# Antibody Fv variants against 2-hydroxy-3-oxopropionate reductase

Target, 2-hydroxy-3-oxopropionate reductase: MIVLPPSPDGGREVTIHGERAGTAYSLFDVMEYLHRAGLPAEDMAVDDPELIEWRGGGPYDWDGSA

Starting Fv, numbered sequentially along each chain: VH: QVQLVQSGAEVKKPGASVKVSCKGSGYTFTDSYIHWVRQAPGQRLEWIGEIDVSDGYTLYNQKFKGRVTLTVDISASTAYMELSSLRSEDTAVYYCARLPSRSRSGYLDIWGQGTLVTVSS VL: DVVMTQSPLSLPVTPGEPASISCRSSQSRLSKLSSTYLNWYLQKPGQSPQLLIYGVSNRASGVPDRFSGSGSGTDFTLKISRVEAEDVGVYYCMQLSVTQSTFGQGTKVEIK

Predicted complex (target, then binder):
């Protein structure tokens, strides 16, 4: 899963295997997209680089910067 | 004003189906999940399931999987819960509630007024 | 399946006295994500549930400051610093989850 940088509205585009999964506005939304894809949606997934690649900010950066 | 308005009370016989509607107004309906919760007389709140209004993705409490179907009609700003093969123990008040999808916090902030479904012979 | 256990189930209180309600999750979710999505609802007699506390400790709009939430891990608490007559009803904790959301059994608060 790849989570792109936040847009000005605070949303982050999410892709899984090169296809758009949706827009996330929180860590809950990111975990939702993992779960929908049949991937582990557990506590450690947020910090697992094998599972989630965060671009333009980490899992706690949702303020709309590039 | 943000509201969820539900359809009226229903009386059903065992084995029938019921479809409860939940109309959202005062907000962008596709920017939400709709959750369904029921409460049998004198009992606790029981979570039934949720639907992502933007794309129709559903998640069900395993207890109800196979008997419950959640749908949305985006053009009508309305969510639906259909429960089939009704039993007397399905007698309850059924609520819809909104979870805003553009929020960084997950909570059910607006609740419908509830729909009483009575299942009796 | 996650079970949310509330204690006590019935809480008679004298107006002006403090009250405390506990909520325990049967499944440990030690991440901040799980703690962030623990909410409290109040269902007053004859009404729909209403949001009281979200994200463990944040009061919803219009909720008096005599209500406070705390906790982490599996153990969470709602406190009312001075109970008023309008606070009667059933209090529910709820854990929102991407797999299955769950309510506690409810705690009935009533004036004795």
């Amino acid at each position: 899963m790849i989570v792109l940088p936040p847009s000005p509205d605070g949303g982050r585009e999410v892709t899984i295997h090169g296809e758009r999964a949706g827009t996330a506005y929180s860590l809950f939304d990111v975990m939702e997209y993992l779960h929908r894809a049949g991937l582990p949606a557990e506590d450690m997934a947020v910090d697992d680089p094998e599972l989630i690649e965060w671009r333009g900010g980490g899992p706690y950066d949702w303020d709309g910067s590039a | 004003q943000v509201q969820l308005v539900q359809s009226g009370a229903e009386v059903k016989k065992p084995g029938a189906s019921v479809k409860v509607s939940c109309k959202g107004s005062g907000y962008t309906f596709t920017d939400s999940y709709i959750h369904w919760v029921r409460q049998a007389p004198g009992q606790r709140l029981e979570w039934i399931g949720e639907i992502d209004v933007s794309d129709g993705y559903t998640l069900y409490n395993q207890k109800f999987k196979g008997r419950v179907t959640l749908t949305v009609d985006i053009s009508a700003s309305t969510a639906y819960m259909e429960l089939s093969s009704l039993r007397s123990e399905d007698t309850a008040v059924y609520y819809c509630a909104r979870l805003p999808s553009r929020s960084r916090s997950g909570y059910l902030d607006i609740w419908g007024q509830g729909t009483l479904v009575t299942v009796s012979s | 399946d996650v079970v949310m256990t509330q204690s006590p189930l019935s809480l008679p209180v004298t107006p002006g006295e403090p009250a405390s309600i506990s909520c325990r999750s049967s499944q440990s979710r030690l991440s901040k994500l799980s703690s962030t999505y623990l909410n409290w609802y109040l269902q007053k007699p004859g009404q729909s549930p209403q949001l009281l506390i979200y994200g463990v400790s944040n009061r919803a709009s219009g909720v008096p400051d005599r209500f406070s939430g705390s906790g982490s891990g599996t153990d969470f608490t709602l406190k009312i610093s001075r109970v008023e007559a309008e606070d009667v009803g059933v209090y529910y904790c709820m854990q929102l989850s991407v797999t299955q959301s769950t309510f506690g059994q409810g705690t009935k608060v009533e004036i004795k």

All structures and binding outcomes here were predicted by computer, not measured.

## Step 1: light-chain L33I/T99P

Light-chain L33I/T99P improved predicted binding over the starting Fv and became the template. In CDR-L1, I33 kept leucine's contacts with target L27 and M31 and also reached V46, so its branching may have suited this hydrophobic patch. In CDR-L3, P99 lay against target H35, as threonine had, and added target E42. Neither mutation was tested alone, so neither could be credited.

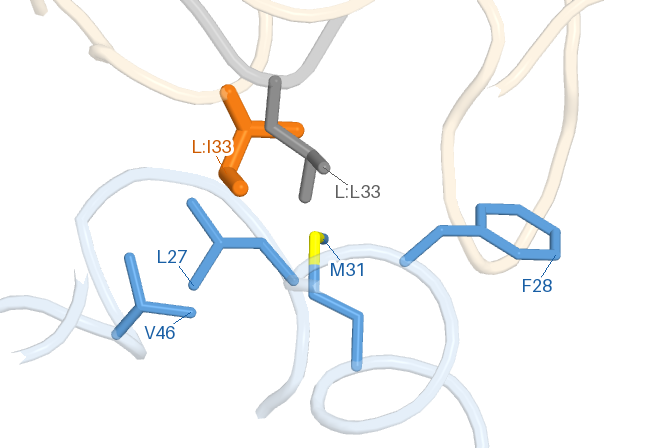
Light-chain L33I near target L27, F28, M31 and V46, with the old side chain gray, the new one orange and target residues blue. Each close-up shows one of several predicted models, with close polar atoms joined by dashes; only those that persist from model to model count as bonds in the text.

## Step 2: heavy-chain G106K

Heavy-chain G106K was predicted to stabilize the complex and was carried forward. Glycine at this CDR-H3 position had made no consistent target contact. Lysine rested against target F28 and formed a salt bridge with target D29. It probably suited these neighbouring helix residues because it offered a hydrocarbon stem to the ring and a positive tip to the carboxylate.

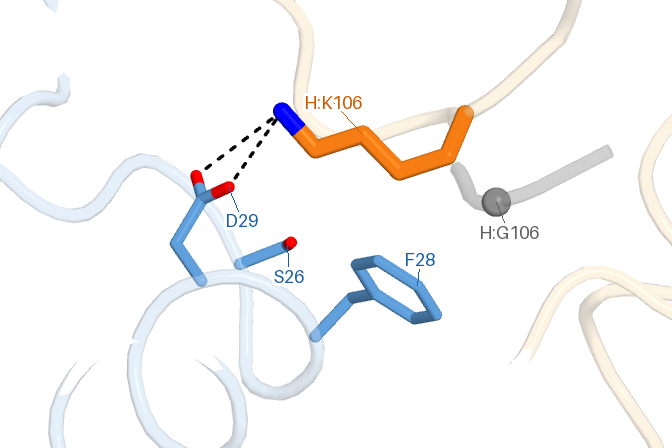
Heavy-chain G106K with target S26, F28 and D29.

## Step 3: heavy-chain D55Y/S101N

With heavy-chain D55Y/S101N, predicted binding was essentially unchanged, and the template was kept. CDR-H2 position 55 exchanged a salt bridge to target R36 for a hydrogen bond to target R20. The loss may have been tolerable because heavy-chain D52 also paired with that R36. In CDR-H3, N101 only grazed target Y25 and D29, like serine before it.

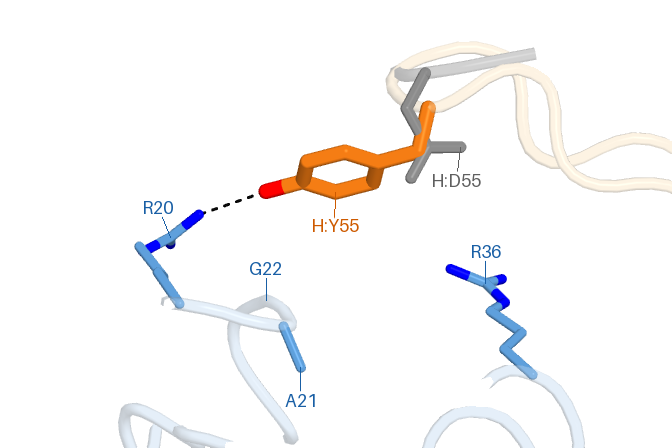
Heavy-chain D55Y with target R20, A21, G22 and R36.

## Step 4: light-chain K32R/I33L

Light-chain K32R/I33L gave a comparable predicted binder and was not adopted. In CDR-L1, K32 had only brushed target D43, whereas arginine lay against target Y60 and hydrogen-bonded to it. The restored L33 retained target L27 and M31 but touched D43 instead of V46. The mutations could each have been neutral or could have offset one another.

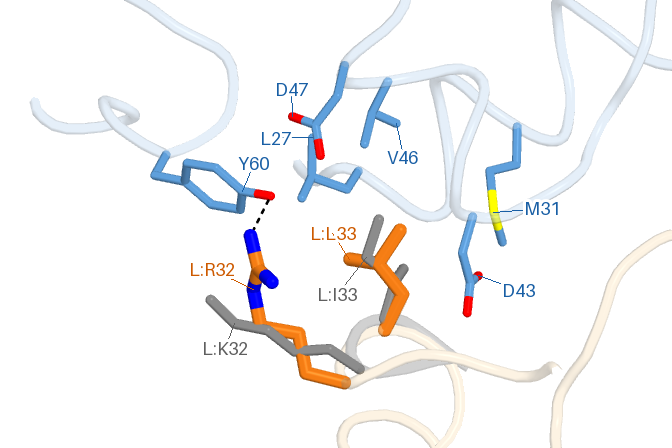
Light-chain K32R/I33L with target L27, M31, D43, V46, D47 and Y60.

## Step 5: heavy-chain L59K/light-chain Y37F

Heavy-chain L59K/light-chain Y37F left expected affinity about the same, so the template stood. K59 in CDR-H2 turned a marginal contact with target E32 into packing and a salt bridge. F37 in CDR-L1 stayed against target F28 but, lacking the hydroxyl, lost the hydrogen bond to its backbone. Light-chain P99 also lost its packing against target H35.

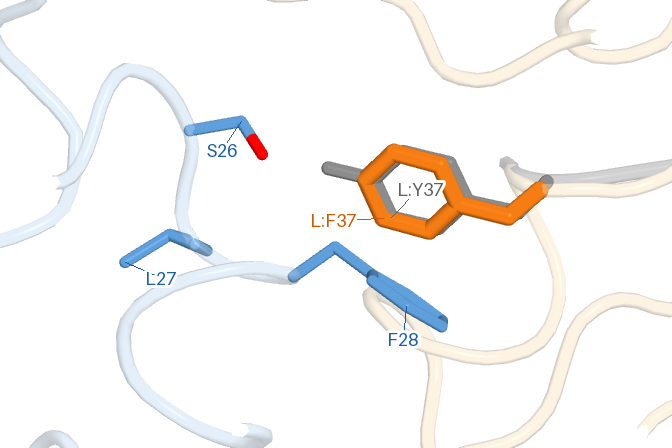
Light-chain Y37F with target S26, L27 and F28.

## Step 6: heavy-chain E50Y/D55E

Predicted binding was about level after heavy-chain E50Y/D55E, and neither CDR-H2 mutation was kept. Tyrosine replaced a negative charge close to target E32 with packing and a hydrogen bond to that residue. The longer E55 formed its salt bridge with target R20 instead of R36. Relieving charge repulsion looked favorable, and the contacts did not explain the lack of a gain.

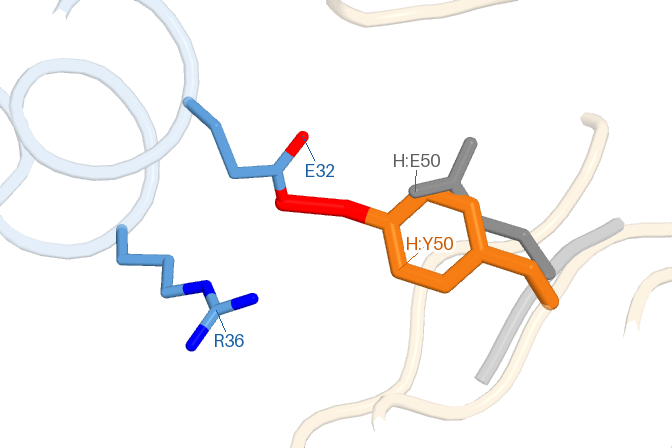
Heavy-chain E50Y with target E32 and R36.

## Step 7: heavy-chain S101L/light-chain S31R

Heavy-chain S101L/light-chain S31R made little difference to predicted binding and was set aside. Heavy-chain L101 packed against target Y25, which serine had scarcely reached. Light-chain R31 lost serine's hydrogen bonds to target D43 and only skimmed it, despite their opposite charges. A gain in one loop may have balanced a loss in the other.

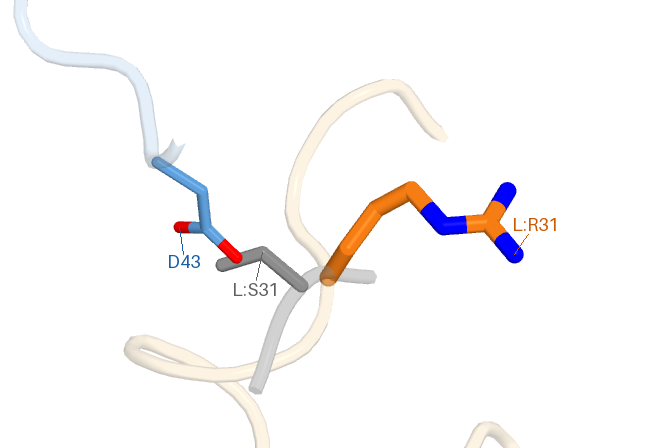
Light-chain S31R with target D43.

## Step 8: light-chain S34Y/P99N

Light-chain S34Y/P99N was expected to enhance affinity and became the template. In CDR-L1, S34 had hardly touched target M31 and D43. Tyrosine laid its ring against target F28 and M31 and hydrogen-bonded to the backbone of target A41, plausibly filling space that serine had left open. N99 replaced proline's packing against target H35 with a hydrogen bond. Elsewhere, heavy-chain Y33 gained a hydrogen bond to target E32, and light-chain V98 gained packing against target M31. The contributions of the mutations were not separated.

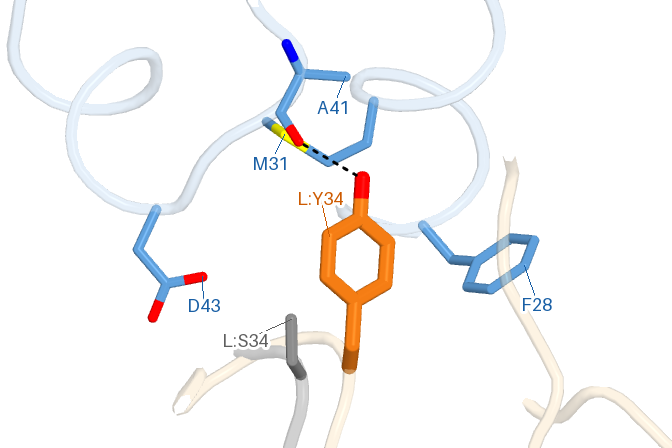
Light-chain S34Y with target F28, M31, A41 and D43.

## Step 9: heavy-chain K106Y/light-chain V98Q

Heavy-chain K106Y/light-chain V98Q was a far poorer predicted binder than the template and was dropped. Heavy-chain Y106 contacted target S26, F28 and D29, with hydrogen bonds to S26 and D29, but could not form the salt bridge. Light-chain Q98 kept target E32 and H35 while losing F28, M31 and a backbone hydrogen bond to H35. Light-chain Y34 also lost its bond to target A41. The new contacts apparently could not make up for the lost charge pair and hydrophobic packing, though each mutation's share was unclear.

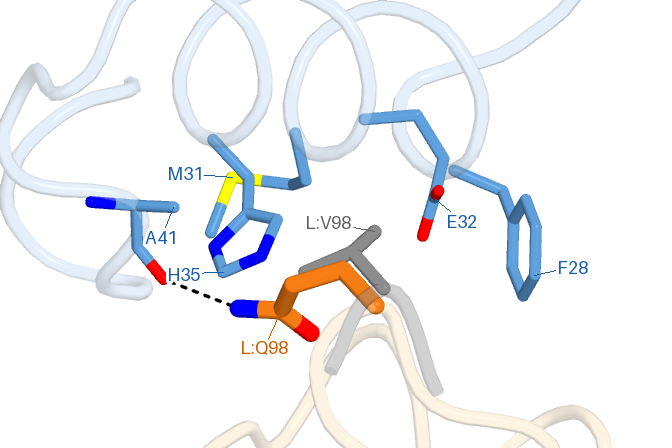
Light-chain V98Q with target F28, M31, E32, H35 and A41.

## Step 10: heavy-chain K106T

Heavy-chain K106T alone sharply reduced predicted binding, so lysine stayed. Threonine still touched target F28, but the salt bridge to target D29 was gone, and heavy-chain Y33 lost its hold on target E32. New light-chain contacts, from I33 to target V46 and from Y37 to the target F28 backbone, did not compensate. This suggested that lysine's charge and reach mattered beyond its contact with the ring.

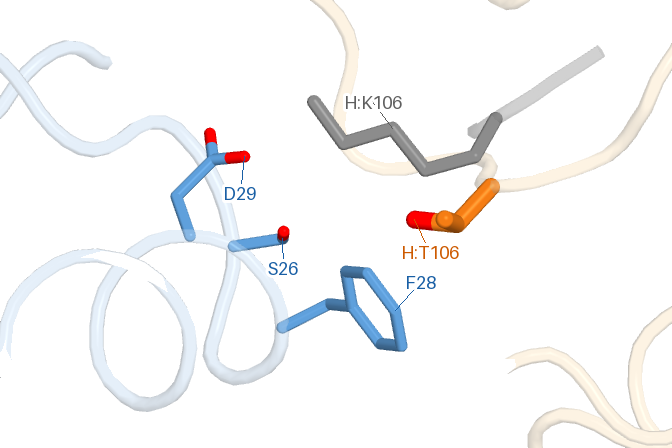
Heavy-chain K106T with target S26, F28 and D29.

## Step 11: light-chain V98H

Light-chain V98H was predicted to destabilize the complex and was not kept. Histidine contacted target E32, H35 and A41 but gave up valine's packing against F28 and M31. Hydrogen bonds from light-chain Y34 to target A41 and from light-chain N99 to target H35 also disappeared. Like glutamine, this larger, polar side chain seemed a poor match for the hydrophobic patch.

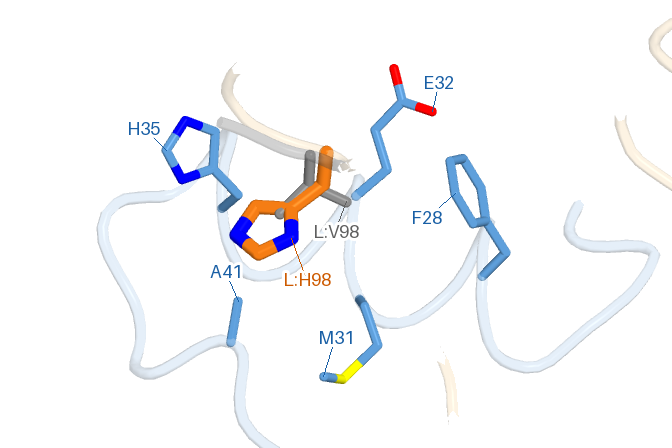
Light-chain V98H with target F28, M31, E32, H35 and A41.

## Step 12: heavy-chain L59K

On its own, heavy-chain L59K left predicted binding effectively unchanged, and the template was retained. Leucine had only grazed target H35, while lysine again formed a salt bridge with target E32. Heavy-chain E50 no longer sat close to that acid, but heavy-chain Y33 lost its hydrogen bond and packing there. Target E32 may simply have exchanged partners.

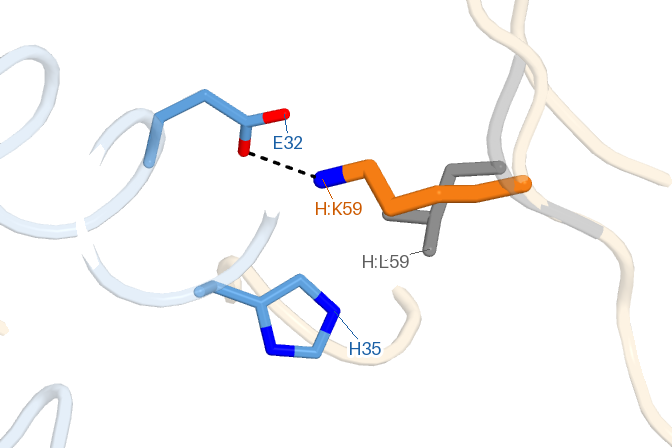
Heavy-chain L59K with target E32 and H35.

## Step 13: heavy-chain Y57H/K106Q

Heavy-chain Y57H/K106Q was expected to reduce affinity and was discarded. H57 in CDR-H2 lay against target R36 as tyrosine had. Q106 kept target F28 but lost the salt bridge to D29, and heavy-chain Y33 again parted from target E32. The resemblance to heavy-chain K106T pointed to the missing charge, although an effect of Y57H could not be excluded.

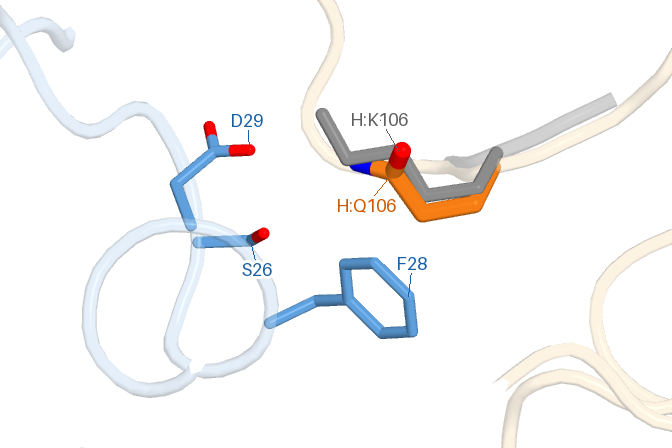
Heavy-chain K106Q with target S26, F28 and D29.

## Step 14: heavy-chain D55F/light-chain V98I

Heavy-chain D55F/light-chain V98I was predicted to bind about as well as the template and did not replace it. Heavy-chain F55 gave up the salt bridge to target R36 and settled against target A21 and G22, while heavy-chain D52 gained packing against that arginine. Light-chain I98 lost the backbone hydrogen bond to target H35 but preserved packing with F28, M31, E32 and H35. Unlike glutamine and histidine, isoleucine shared valine's branched, nonpolar character, which probably explained the tolerance.

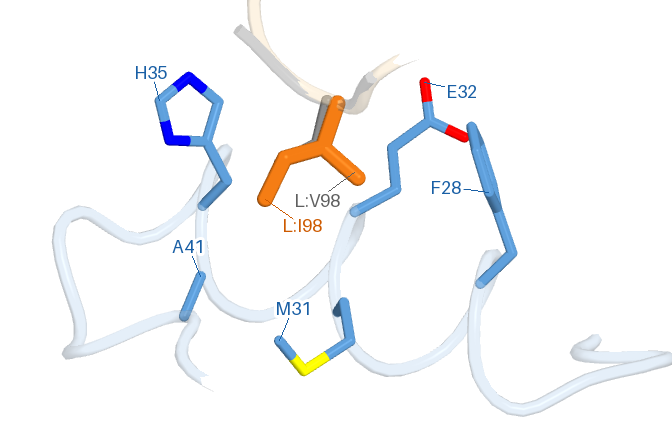
Light-chain V98I with target F28, M31, E32, H35 and A41.

## Step 15: heavy-chain D52K/light-chain I33R

Predicted binding was reduced by heavy-chain D52K/light-chain I33R, and the template stood. In CDR-H2, K52 put a positive charge beside target R36 where there had been a salt bridge, and heavy-chain Y33 lost its hydrogen bond to that arginine. Light-chain R33 left target L27, M31 and D43 to pair with D47, while light-chain S31 and K32 lost their hydrogen bonds to target D43. Repulsion, lost packing or both could have been responsible.

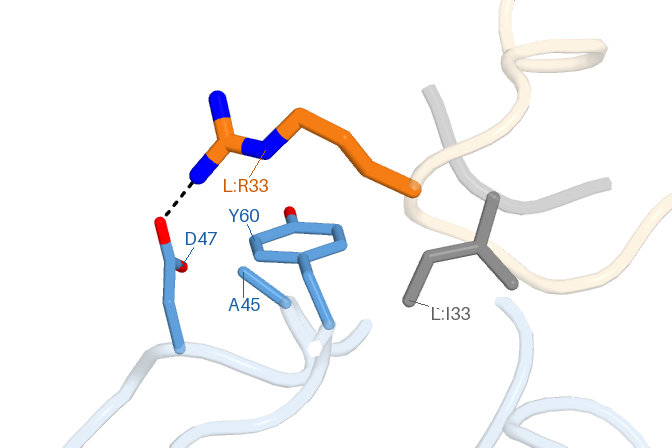
Light-chain I33R with target A45, D47 and Y60, the old binder overlaid on the new pose.

## Heavy-chain G106K with light-chain L33I/S34Y/T99N

The template from step 8 was the best design overall. It was a far better predicted binder than the starting Fv, and its interface was modelled with moderate confidence.

Final Fv: VH: QVQLVQSGAEVKKPGASVKVSCKGSGYTFTDSYIHWVRQAPGQRLEWIGEIDVSDGYTLYNQKFKGRVTLTVDISASTAYMELSSLRSEDTAVYYCARLPSRSRSKYLDIWGQGTLVTVSS VL: DVVMTQSPLSLPVTPGEPASISCRSSQSRLSKIYSTYLNWYLQKPGQSPQLLIYGVSNRASGVPDRFSGSGSGTDFTLKISRVEAEDVGVYYCMQLSVNQSTFGQGTKVEIK

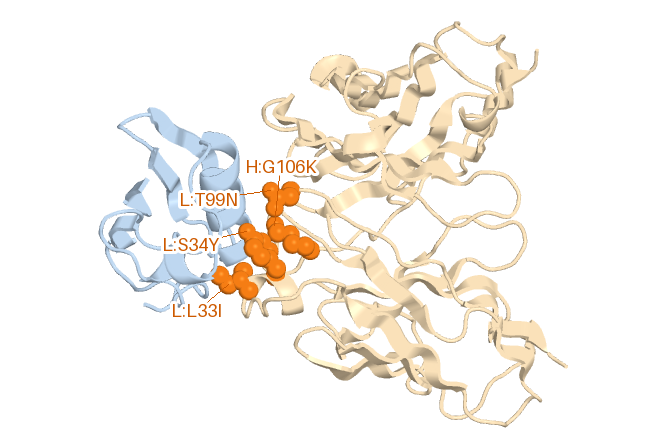
The whole final complex, with the target pale blue, the binder pale orange and side chains that differ from the start as orange spheres.

## What the predictions favored

The predictions favored a binder that covered target F28 and M31 with nonpolar surface and complemented the charges nearby. The clearest preference was for lysine at heavy-chain 106, lying against target F28 and pairing with D29. Light-chain 98 suited valine or isoleucine, and light-chain 33 isoleucine or leucine. Tyrosine at light-chain 34 and asparagine at 99 were favored as a pair.

Around this core, heavy-chain Y33, D52 and Y57 held target R36, and light-chain Y37 and L96 flanked target F28. Heavy-chain R102 engaged target D9 and Y25, and heavy-chain R104 met target W62, although neither arginine was varied. Heavy-chain 55, 59 and 101 accepted substitutions without a net predicted gain.

The predictions argued against an uncharged residue at heavy-chain 106 and a larger polar one at light-chain 98. They also disfavored positive charges at heavy-chain 52 and light-chain 33, at least in combination. New contacts generally brought no predicted benefit when they displaced those at the core.